The starting design was an antibody Fv, modelled with both chains resting on a largely helical face of a bacterial nucleotidyltransferase domain-containing protein. All structures and binding effects described here were computed, and none should be taken as an experimental result.

Target: MERLLVQKGGFPSEIRGDIEKIESILIRYGAAKVILYGSLARGDYRADSDIDVCYEGIPDENYFRTVAECLMETQRRVSILDFKSIKGYFKQRILREGKLLYELK

Starting design, numbered sequentially along each chain: VH: QVQLQESGPGLVKPSETLSLTCTVSGFSISTAQVHWVRQAPGKGLEWLGVIFPGGLTIYNTPFTSRLTISVDTSKNQFSLKLSSVTAADTAVYYCARYYNQTLDHWGQGTLVTVSS VL: EIVLTQSPDFQSVTPKEKVTITCRASQSVYFNLHWYQQKPDQSPKLLIKHVDDLLSGIPSRFSGSGSGTDFTLTINSLEAEDAATYYCQQDFNAPITFGQGTKLEIK

Predicted complex (target, then binder):
């Protein structure tokens, strides 16, 4: 099922490639939803900006493995969060600024 | 019930290889994610590395050239080898299971002393 | 590497008083911060996961709070059995890191 809330082609090639690698890893470990946040989602990023994503659906035992594989597969810094562990104002910020990369229907 | 138990020699000579095993029960070894942590006497906890299902390993940066973590599923055992040890490697060594996004079960620990 | 700095390193406390231990991260770990208790000659025991989620069987006098870089473990009415060393731990990034520990003793 297609969800196209974020046009990945709008990012420079290296950033786009890193986003695609992270997304594929998250999907492989069971993500039902992947959300981009931070500077990439806002559009005020630089060439060396972190990739900030959160997800729903990956089993708890796979959290750290998912982080480790994302760090191995990209040269840029990544922040990987399980959405259910996000609390308070940060949760509201992600709901407000986040951009959907993937959703399983 | 989940159990982990470390074992190995309590004394290792400098420059030799420290070798430990962690025997596990009460959970599926084929899906197990086991971490190794050490604690020098009177000091804090230091993460050494992890082995994931399927054999992928990640080591803490200072140990990448000296550390090997492995698993033998037929024996329900995880192993740690640390080469070229010095007195600085004297510590209690723990194995721990990562489950529910935490290190939720730890072995009792085994003291390894590096001394001539 | 994310450095976790606890405060204080050591505290001597009267029973039934409130104890506060802090943990500061060198960069945001968001909510991936956990607390452990370690009594002498024992392995660490997980008390609280993800900042404020008490593990089953942990007394309700223990609580956690915070987010991002600043976190607090609170013991609301200290019991003698709470004399131990307490560690914060993050798994937001590799390597996993621990705070240096806070030792609590009973006056």
């Amino acid at each position: 099922m297609e969800r196209l809330l974020v046009q990945k082609g709008g990012f420079p090639s290296e950033i786009r490639g890193d986003i695609e690698k992270i997304e594929s890893i998250l999907i492989r470990y069971g993500a039902a939803k992947v959300i981009l946040y931070g500077s990439l989602a806002r559009g005020d990023y630089r060439a060396d900006s972190d990739i900030d994503v959160c997800y729903e659906g990956i089993p708890d035992e796979n959290y750290f493995r998912t982080v480790a594989e994302c760090l191995m597969e990209t040269q840029r810094r990544v922040s990987i969060l399980d959405f259910k562990s996000i609390k308070g104002y940060f949760k509201q910020r992600i709901l407000r600024e986040g951009k959907l990369l993937y959703e399983l229907k | 019930q989940v159990q982990l138990q470390e074992s190995g020699p309590g004394l290792v000579k400098p420059s030799e290889t420290l070798s430990l095993t962690c025997t596990v029960s009460g959970f599926s070894i084929s899906t197990a994610q086991v971490h190794w942590v050490r604690q020098a006497p009177g000091k804090g906890l230091e993460w050494l590395g992890v082995i994931f299902p399927g054999g992928l390993t990640i080591y803490n940066t200072p140990f990448t050239s000296r550390l090997t973590i492995s698993v033998d599923t037929s024996k329900n055992q995880f192993s740690l080898k640390l080469s070229s040890v010095t007195a600085a490697d004297t510590a209690v060594y723990y194995c721990a299971r990562y489950y529910n996004q935490t290190l939720d079960h730890w072995g009792q620990g085994t003291l390894v002393t590096v001394s001539s | 590497e994310i450095v976790l700095t606890q405060s204080p390193d050591f505290q001597s406390v009267t029973p039934k008083e409130k104890v506060t231990i802090t943990c500061r991260a060198s960069q945001s770990v968001y909510f991936n911060l956990h607390w452990y208790q370690q009594k002498p000659d024992q392995s660490p025991k997980l008390l609280i996961k993800h900042v404020d989620d008490l593990l089953s069987g942990i007394p309700s006098r223990f609580s956690g709070s915070g987010s991002g870089t600043d976190f607090t473990l609170t013991i609301n009415s200290l019991e003698a059995e709470d004399a131990a060393t307490y560690y914060c731990q993050q798994d937001f990034n590799a390597p996993i890191t621990f705070g240096q520990g806070t030792k609590l003793e009973i006056k």

Target F64 lay at the centre, surrounded by heavy-chain H35, W47, F52 and Y98 and light-chain A94 and I96. On one side, CDR-H2 followed the target helix from R65 to M72. On the other, light-chain aromatic rings covered target L81, I86 and F90, and light-chain D52 formed a salt bridge with target K87. Each trial was compared with the baseline, the best design up to that point.

Under light-chain N32→S, the first trial, the predicted interface became far weaker. This CDR-L1 asparagine had lain against target Y63 and hydrogen-bonded to it. Serine is shorter and may not have reached, although the variant could not be placed reliably enough to tell.

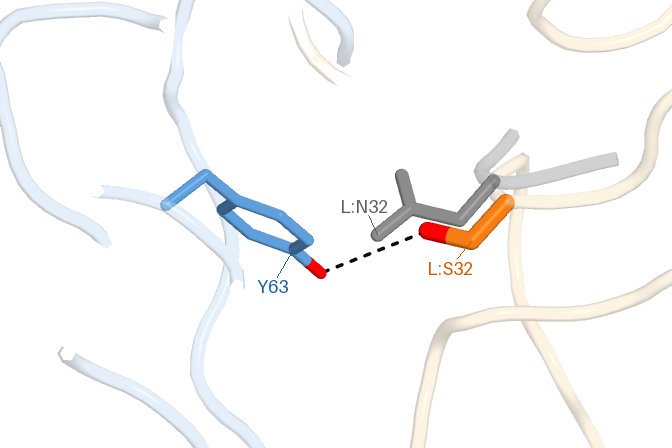
Light-chain N32→S beside target Y63, with the old side chain in gray, the new one in orange and target residues in blue. Dashes in these pictures mark polar contacts in a single prediction; the description keeps to bonds found in a majority of the models.

The light-chain Y30→F + I96→W form performed far worse than the baseline in the predictions. Y30 in CDR-L1 had covered target L81 and F90, while I96 in CDR-L3 had touched target F64. Losing a hydroxyl or crowding the centre with tryptophan could each have hurt, but the mutations came together and yielded no dependable structure.

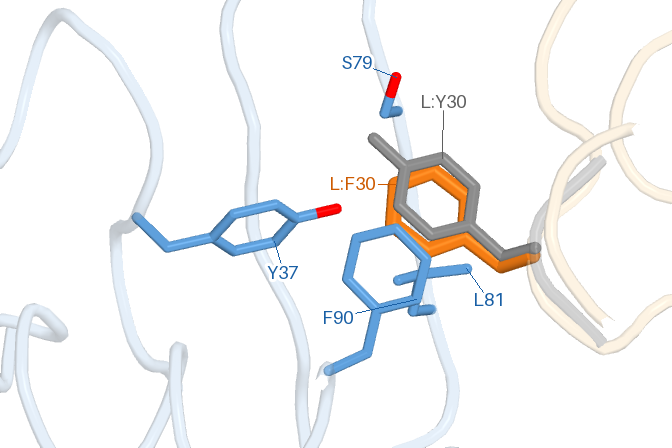
Light-chain Y30→F, overlaid on the earlier pose, with target Y37, S79, L81 and F90.

The computed read on heavy-chain Q101→N was probably a large loss in affinity. From CDR-H3, glutamine had met target D60 and Y63 and hydrogen-bonded to target D82. Asparagine carries the same amide one methylene closer to the backbone, so reach may have mattered, though the new contacts were uncertain.

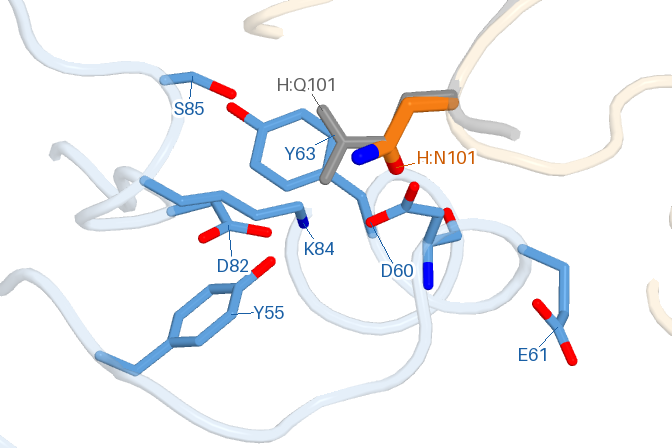
Heavy-chain Q101→N, overlaid on the earlier pose, near target D60, Y63 and D82.

The heavy-chain I58→A form was predicted to grip the target far less tightly. In CDR-H2, isoleucine had supplied a hydrophobic surface for target A68 and M72, one helical turn apart. No trustworthy arrangement emerged for alanine, whose lone methyl group was presumably too small to span them.

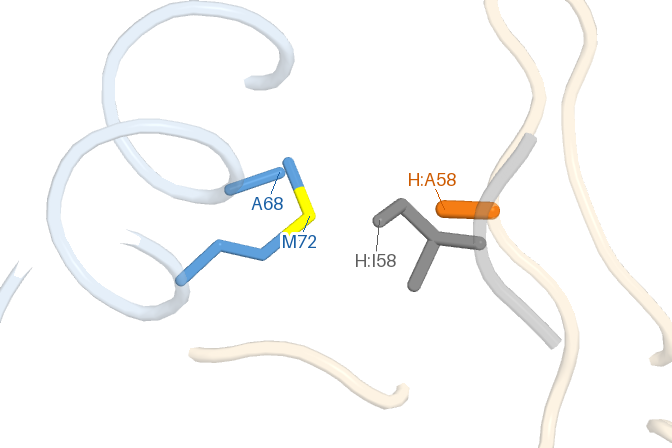
Heavy-chain I58→A opposite target A68 and M72.

The light-chain N32→D variant was expected to bind far worse. Aspartate kept the size of asparagine but replaced a hydrogen-bond donor with a negative charge, which may have been costly to bury against target Y63. Its placement was unresolved, but together with the serine result it suggested a preference for the neutral amide.

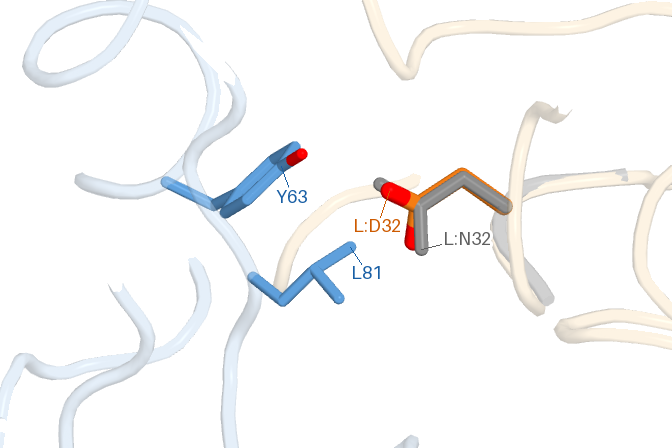
Light-chain N32→D, overlaid on the earlier pose, with target Y63 and L81.

Under light-chain Y30→L + F31→W, the modelled interface became much weaker. The original rings had shared a patch of the target, Y30 over L81 and F90, and F31 over I86 and K87. Shrinking one while enlarging the other may have spoiled that fit, but there was no reliable complex to inspect, and neither mutation could be blamed alone.

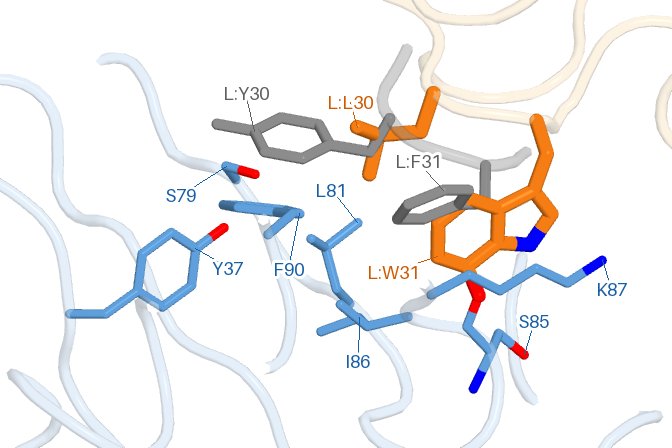
Light-chain Y30→L + F31→W among target L81, I86, K87 and F90.

Against the target, the light-chain F31→M + N32→F form was predicted to perform far worse than the baseline. It gave up both the ring beside target I86 and K87 and the amide bonded to target Y63. Either loss, or the added bulk at light-chain position 32, might have been responsible, and the binding geometry remained unclear.

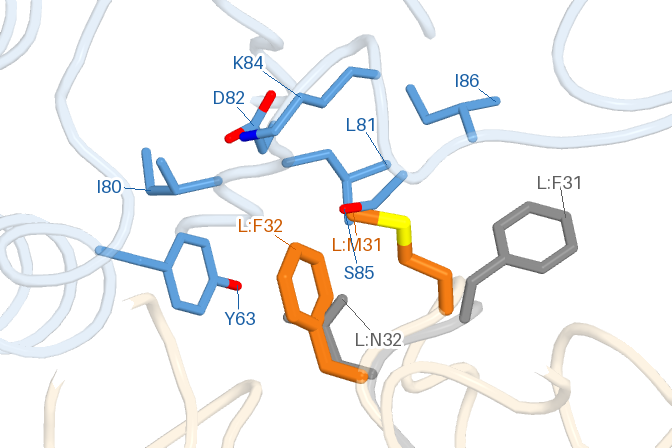
Light-chain F31→M + N32→F, overlaid on the earlier pose, near target Y63, L81 and I86.

For light-chain Q27→R, the prediction was a probable gain in affinity. Glutamine at this CDR-L1 position had made no consistent contact, whereas arginine lay against target R77. Light-chain Y30 also gained contact with target S79, and light-chain N93 with target L71, while heavy-chain F52 lost target A68. Arginines can stack despite their like charges, but the repulsion meant that this pairing did not clearly explain the gain. The variant became the baseline.

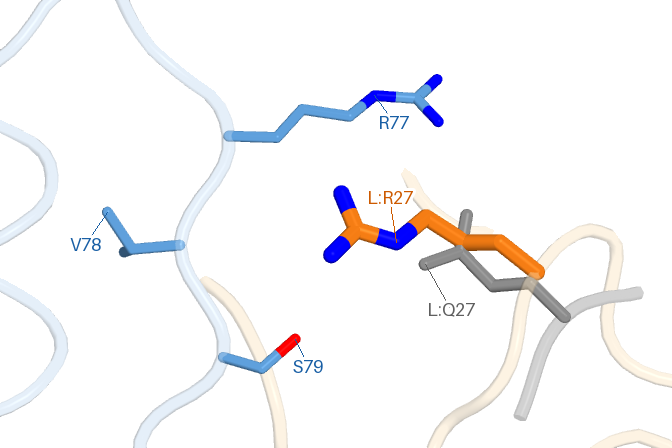
Light-chain Q27→R alongside target R77, V78 and S79.

The heavy-chain Y98→R form gripped the target far less tightly in the model. The CDR-H3 tyrosine had formed part of the wall around target F64. A flexible, charged side chain was plausibly a poor substitute for that aromatic surface, although where it settled could not be established.

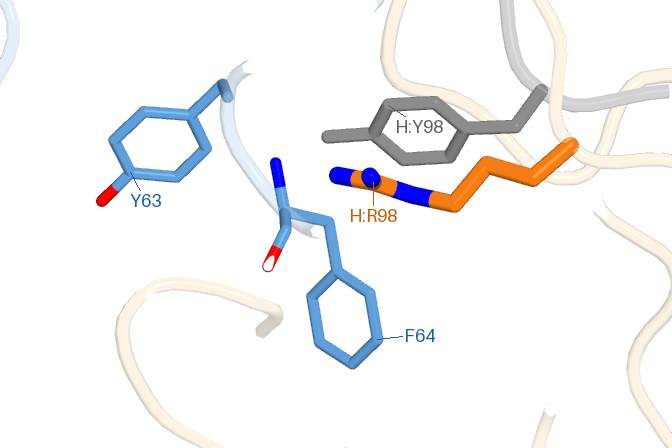
Heavy-chain Y98→R next to target Y63 and F64.

The heavy-chain F52→L variant was computed to bind far worse. In this baseline, the CDR-H2 ring had rested on target F64 and R65. Leucine is also hydrophobic, so the result suggested a need for a broad, flat side chain, though no convincing structure was available to confirm it.

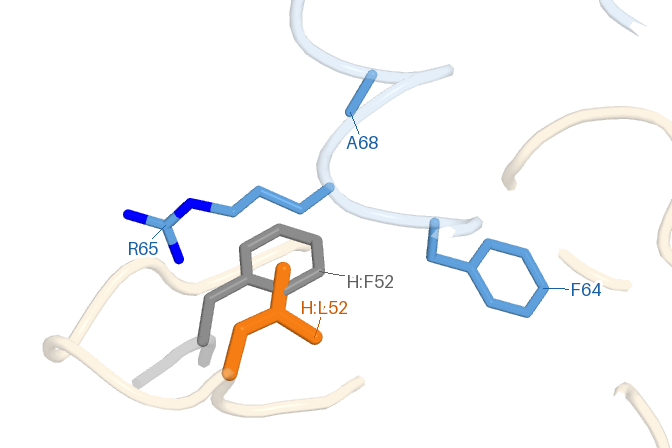
Heavy-chain F52→L with target F64, R65 and A68.

Under heavy-chain Q101→R, the predicted interface became stronger. By this stage glutamine touched target D60 and Y63, with its hydrogen bond going to D60. Arginine kept both packing contacts and bonded to target S85 instead, while light-chain Y30 lost touch with target S79. A long, positive side chain plausibly suited an area bearing target D60 and D82, consistent with the poor showing of the shorter asparagine. The mutation joined light-chain Q27→R in the baseline.

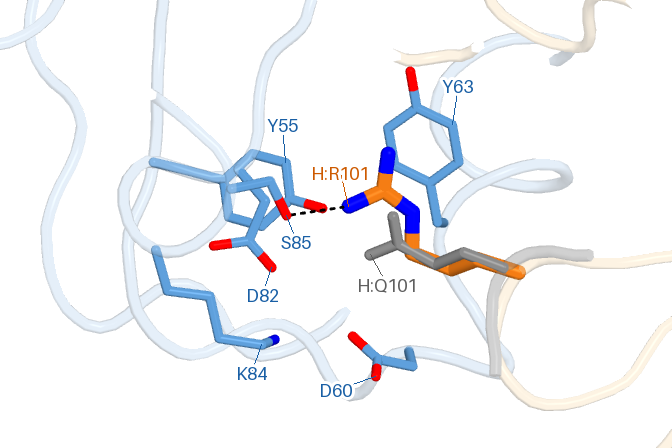
Heavy-chain Q101→R among target D60, Y63, D82 and S85.

The form carrying heavy-chain L56→F + light-chain F92→I performed far better than the baseline in the predictions. In CDR-H2, phenylalanine lay against target E69, just as leucine had. In CDR-L3, a ring resting on target S79 and L81 gave way to an isoleucine that only grazed target Y63, V67, I80 and L81. Light-chain Y30 regained target S79, and light-chain A94 lost target F64.

These contacts did not readily account for so large a gain. The new ring may have covered the helix better, or the smaller isoleucine may have let its neighbours settle, but neither was tested alone. Both mutations were carried into the baseline.

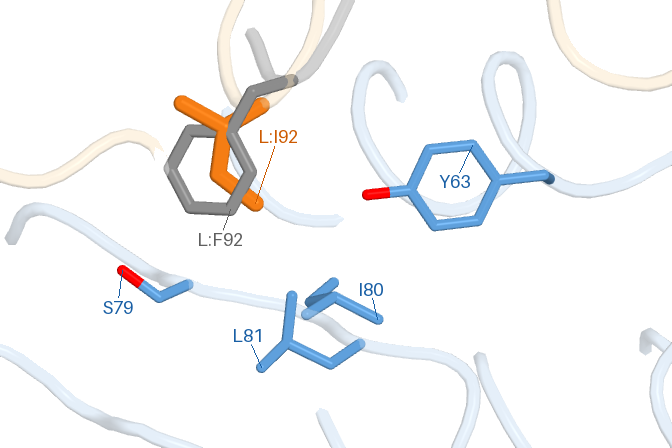
Light-chain F92→I near target Y63, S79, I80 and L81.

The computed read on heavy-chain F52→L, tried on this newer baseline, was probably a large loss in affinity. Phenylalanine had by then spanned target F64, R65 and A68, and leucine retained only R65. Along the same loop, heavy-chain F56 lost target E69 and heavy-chain I58 lost target M72, suggesting that the ring helped seat all of CDR-H2. A new salt bridge between heavy-chain R101 and target D82 evidently did not compensate.

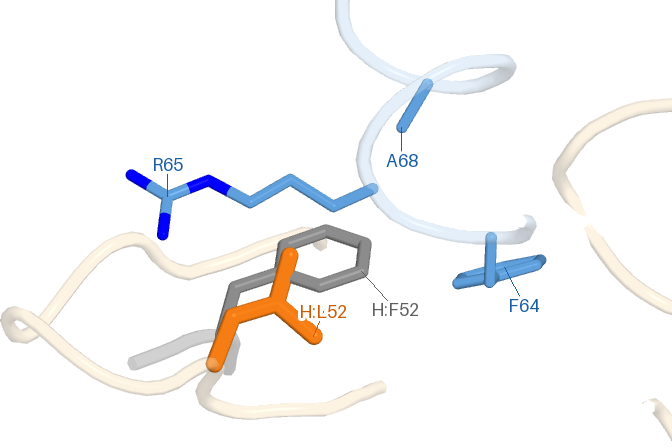
Heavy-chain F52→L facing target F64, R65 and A68.

The heavy-chain F52→W form was expected to hold the target less tightly. Tryptophan kept contact with target F64 and R65 but not A68, and the backbone of heavy-chain P53 lost its hydrogen bond to target R65. The penalty was smaller than with leucine, as though an aromatic face preserved part of the fit while the extra bulk disturbed the rest.

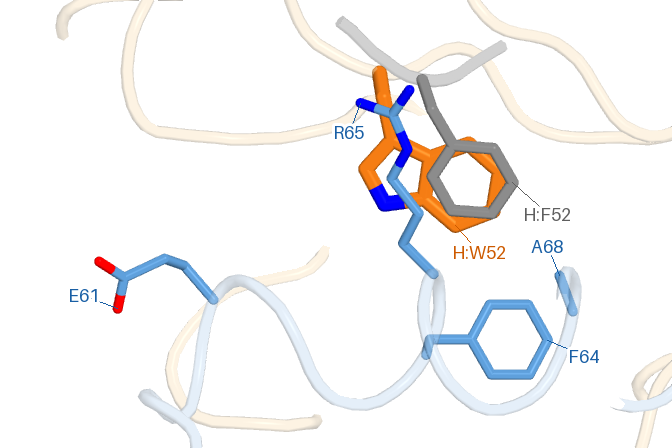
Heavy-chain F52→W with target E61, F64, R65 and A68.

The light-chain N93→L variant was predicted to bind worse. This CDR-L3 asparagine had only brushed target F64, V67, L71 and V78, whereas leucine settled against L71. Such a hydrophobic contact would ordinarily look favorable, so the contacts left this loss unexplained.

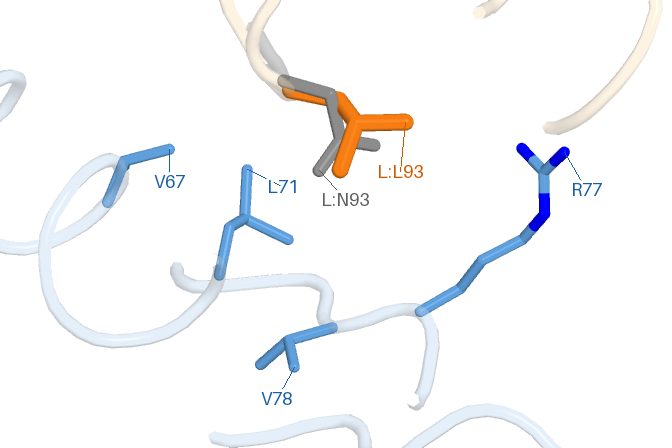
Light-chain N93→L near target V67, L71, R77 and V78.

Under heavy-chain F52→Q, the modelled interface became far weaker. Glutamine still touched target F64 and hydrogen-bonded to the target backbone at E61 and R65, but gave up the ring's packing on R65 and A68. Heavy-chain Q33 and P53 gained packing against target E61, heavy-chain I58 traded target A68 and M72 for F64, and heavy-chain F56 lost target E69. The new polar bonds apparently could not repay the lost coverage farther along the helix.

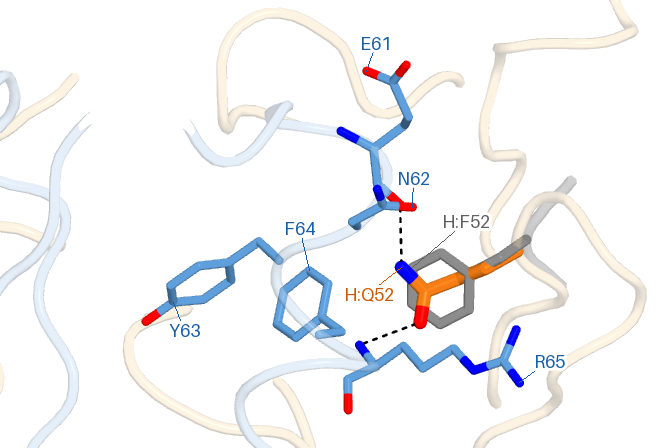
Heavy-chain F52→Q, with the old binder overlaid on the new pose, beside target E61, F64 and R65.

Against the target, the light-chain N93→V form was predicted to perform on a par with the baseline. Like asparagine, valine made only glancing contact with target F64, V67, L71 and V78. A backbone hydrogen bond appeared between light-chain H50 and target K87 without an evident benefit, and the mutation was not kept.

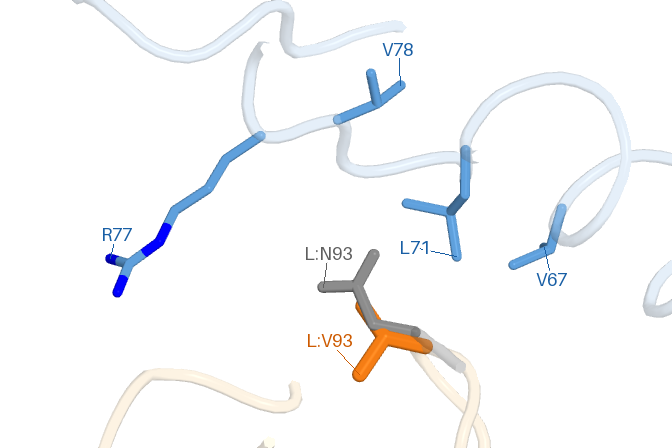
Light-chain N93→V near target V67, L71, R77 and V78.

The best design overall carried heavy-chain L56→F + Q101→R and light-chain Q27→R + F92→I. Its interface was modelled with confidence, and its predicted binding was far better than that of the start.

Final design: VH: QVQLQESGPGLVKPSETLSLTCTVSGFSISTAQVHWVRQAPGKGLEWLGVIFPGGFTIYNTPFTSRLTISVDTSKNQFSLKLSSVTAADTAVYYCARYYNRTLDHWGQGTLVTVSS VL: EIVLTQSPDFQSVTPKEKVTITCRASRSVYFNLHWYQQKPDQSPKLLIKHVDDLLSGIPSRFSGSGSGTDFTLTINSLEAEDAATYYCQQDINAPITFGQGTKLEIK

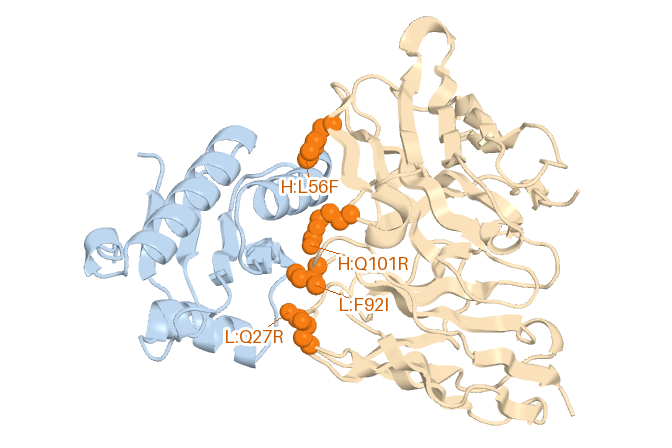
The final complex, with the target in pale blue, the binder in pale orange and the side chains that differ from the start as orange spheres.

Taken together, the predictions favored a largely aromatic and hydrophobic enclosure for target F64, including heavy-chain H35, F52 and Y98 and light-chain I96. At heavy-chain position 52, phenylalanine outranked smaller, larger and polar replacements, and heavy-chain position 58 appeared to need enough hydrophobic bulk to reach target A68 and M72. Around target Y63, the preferred side chains were a neutral amide at light-chain position 32 and a long, positive arginine at heavy-chain position 101.

Farther out, the predictions favored light-chain R27 and the pairing of heavy-chain F56 with light-chain I92, with the rings of light-chain Y30 and F31 left over target L81, I86 and F90, although those rings were only ever changed in double mutations. Light-chain position 93 tolerated valine but fared worse with leucine. The changes to avoid, by these predictions, were shortening the side chains at heavy-chain positions 52, 58 and 101 or light-chain position 32, introducing charge in place of heavy-chain Y98 or light-chain N32, and trading broad coverage of the helix for local hydrogen bonds.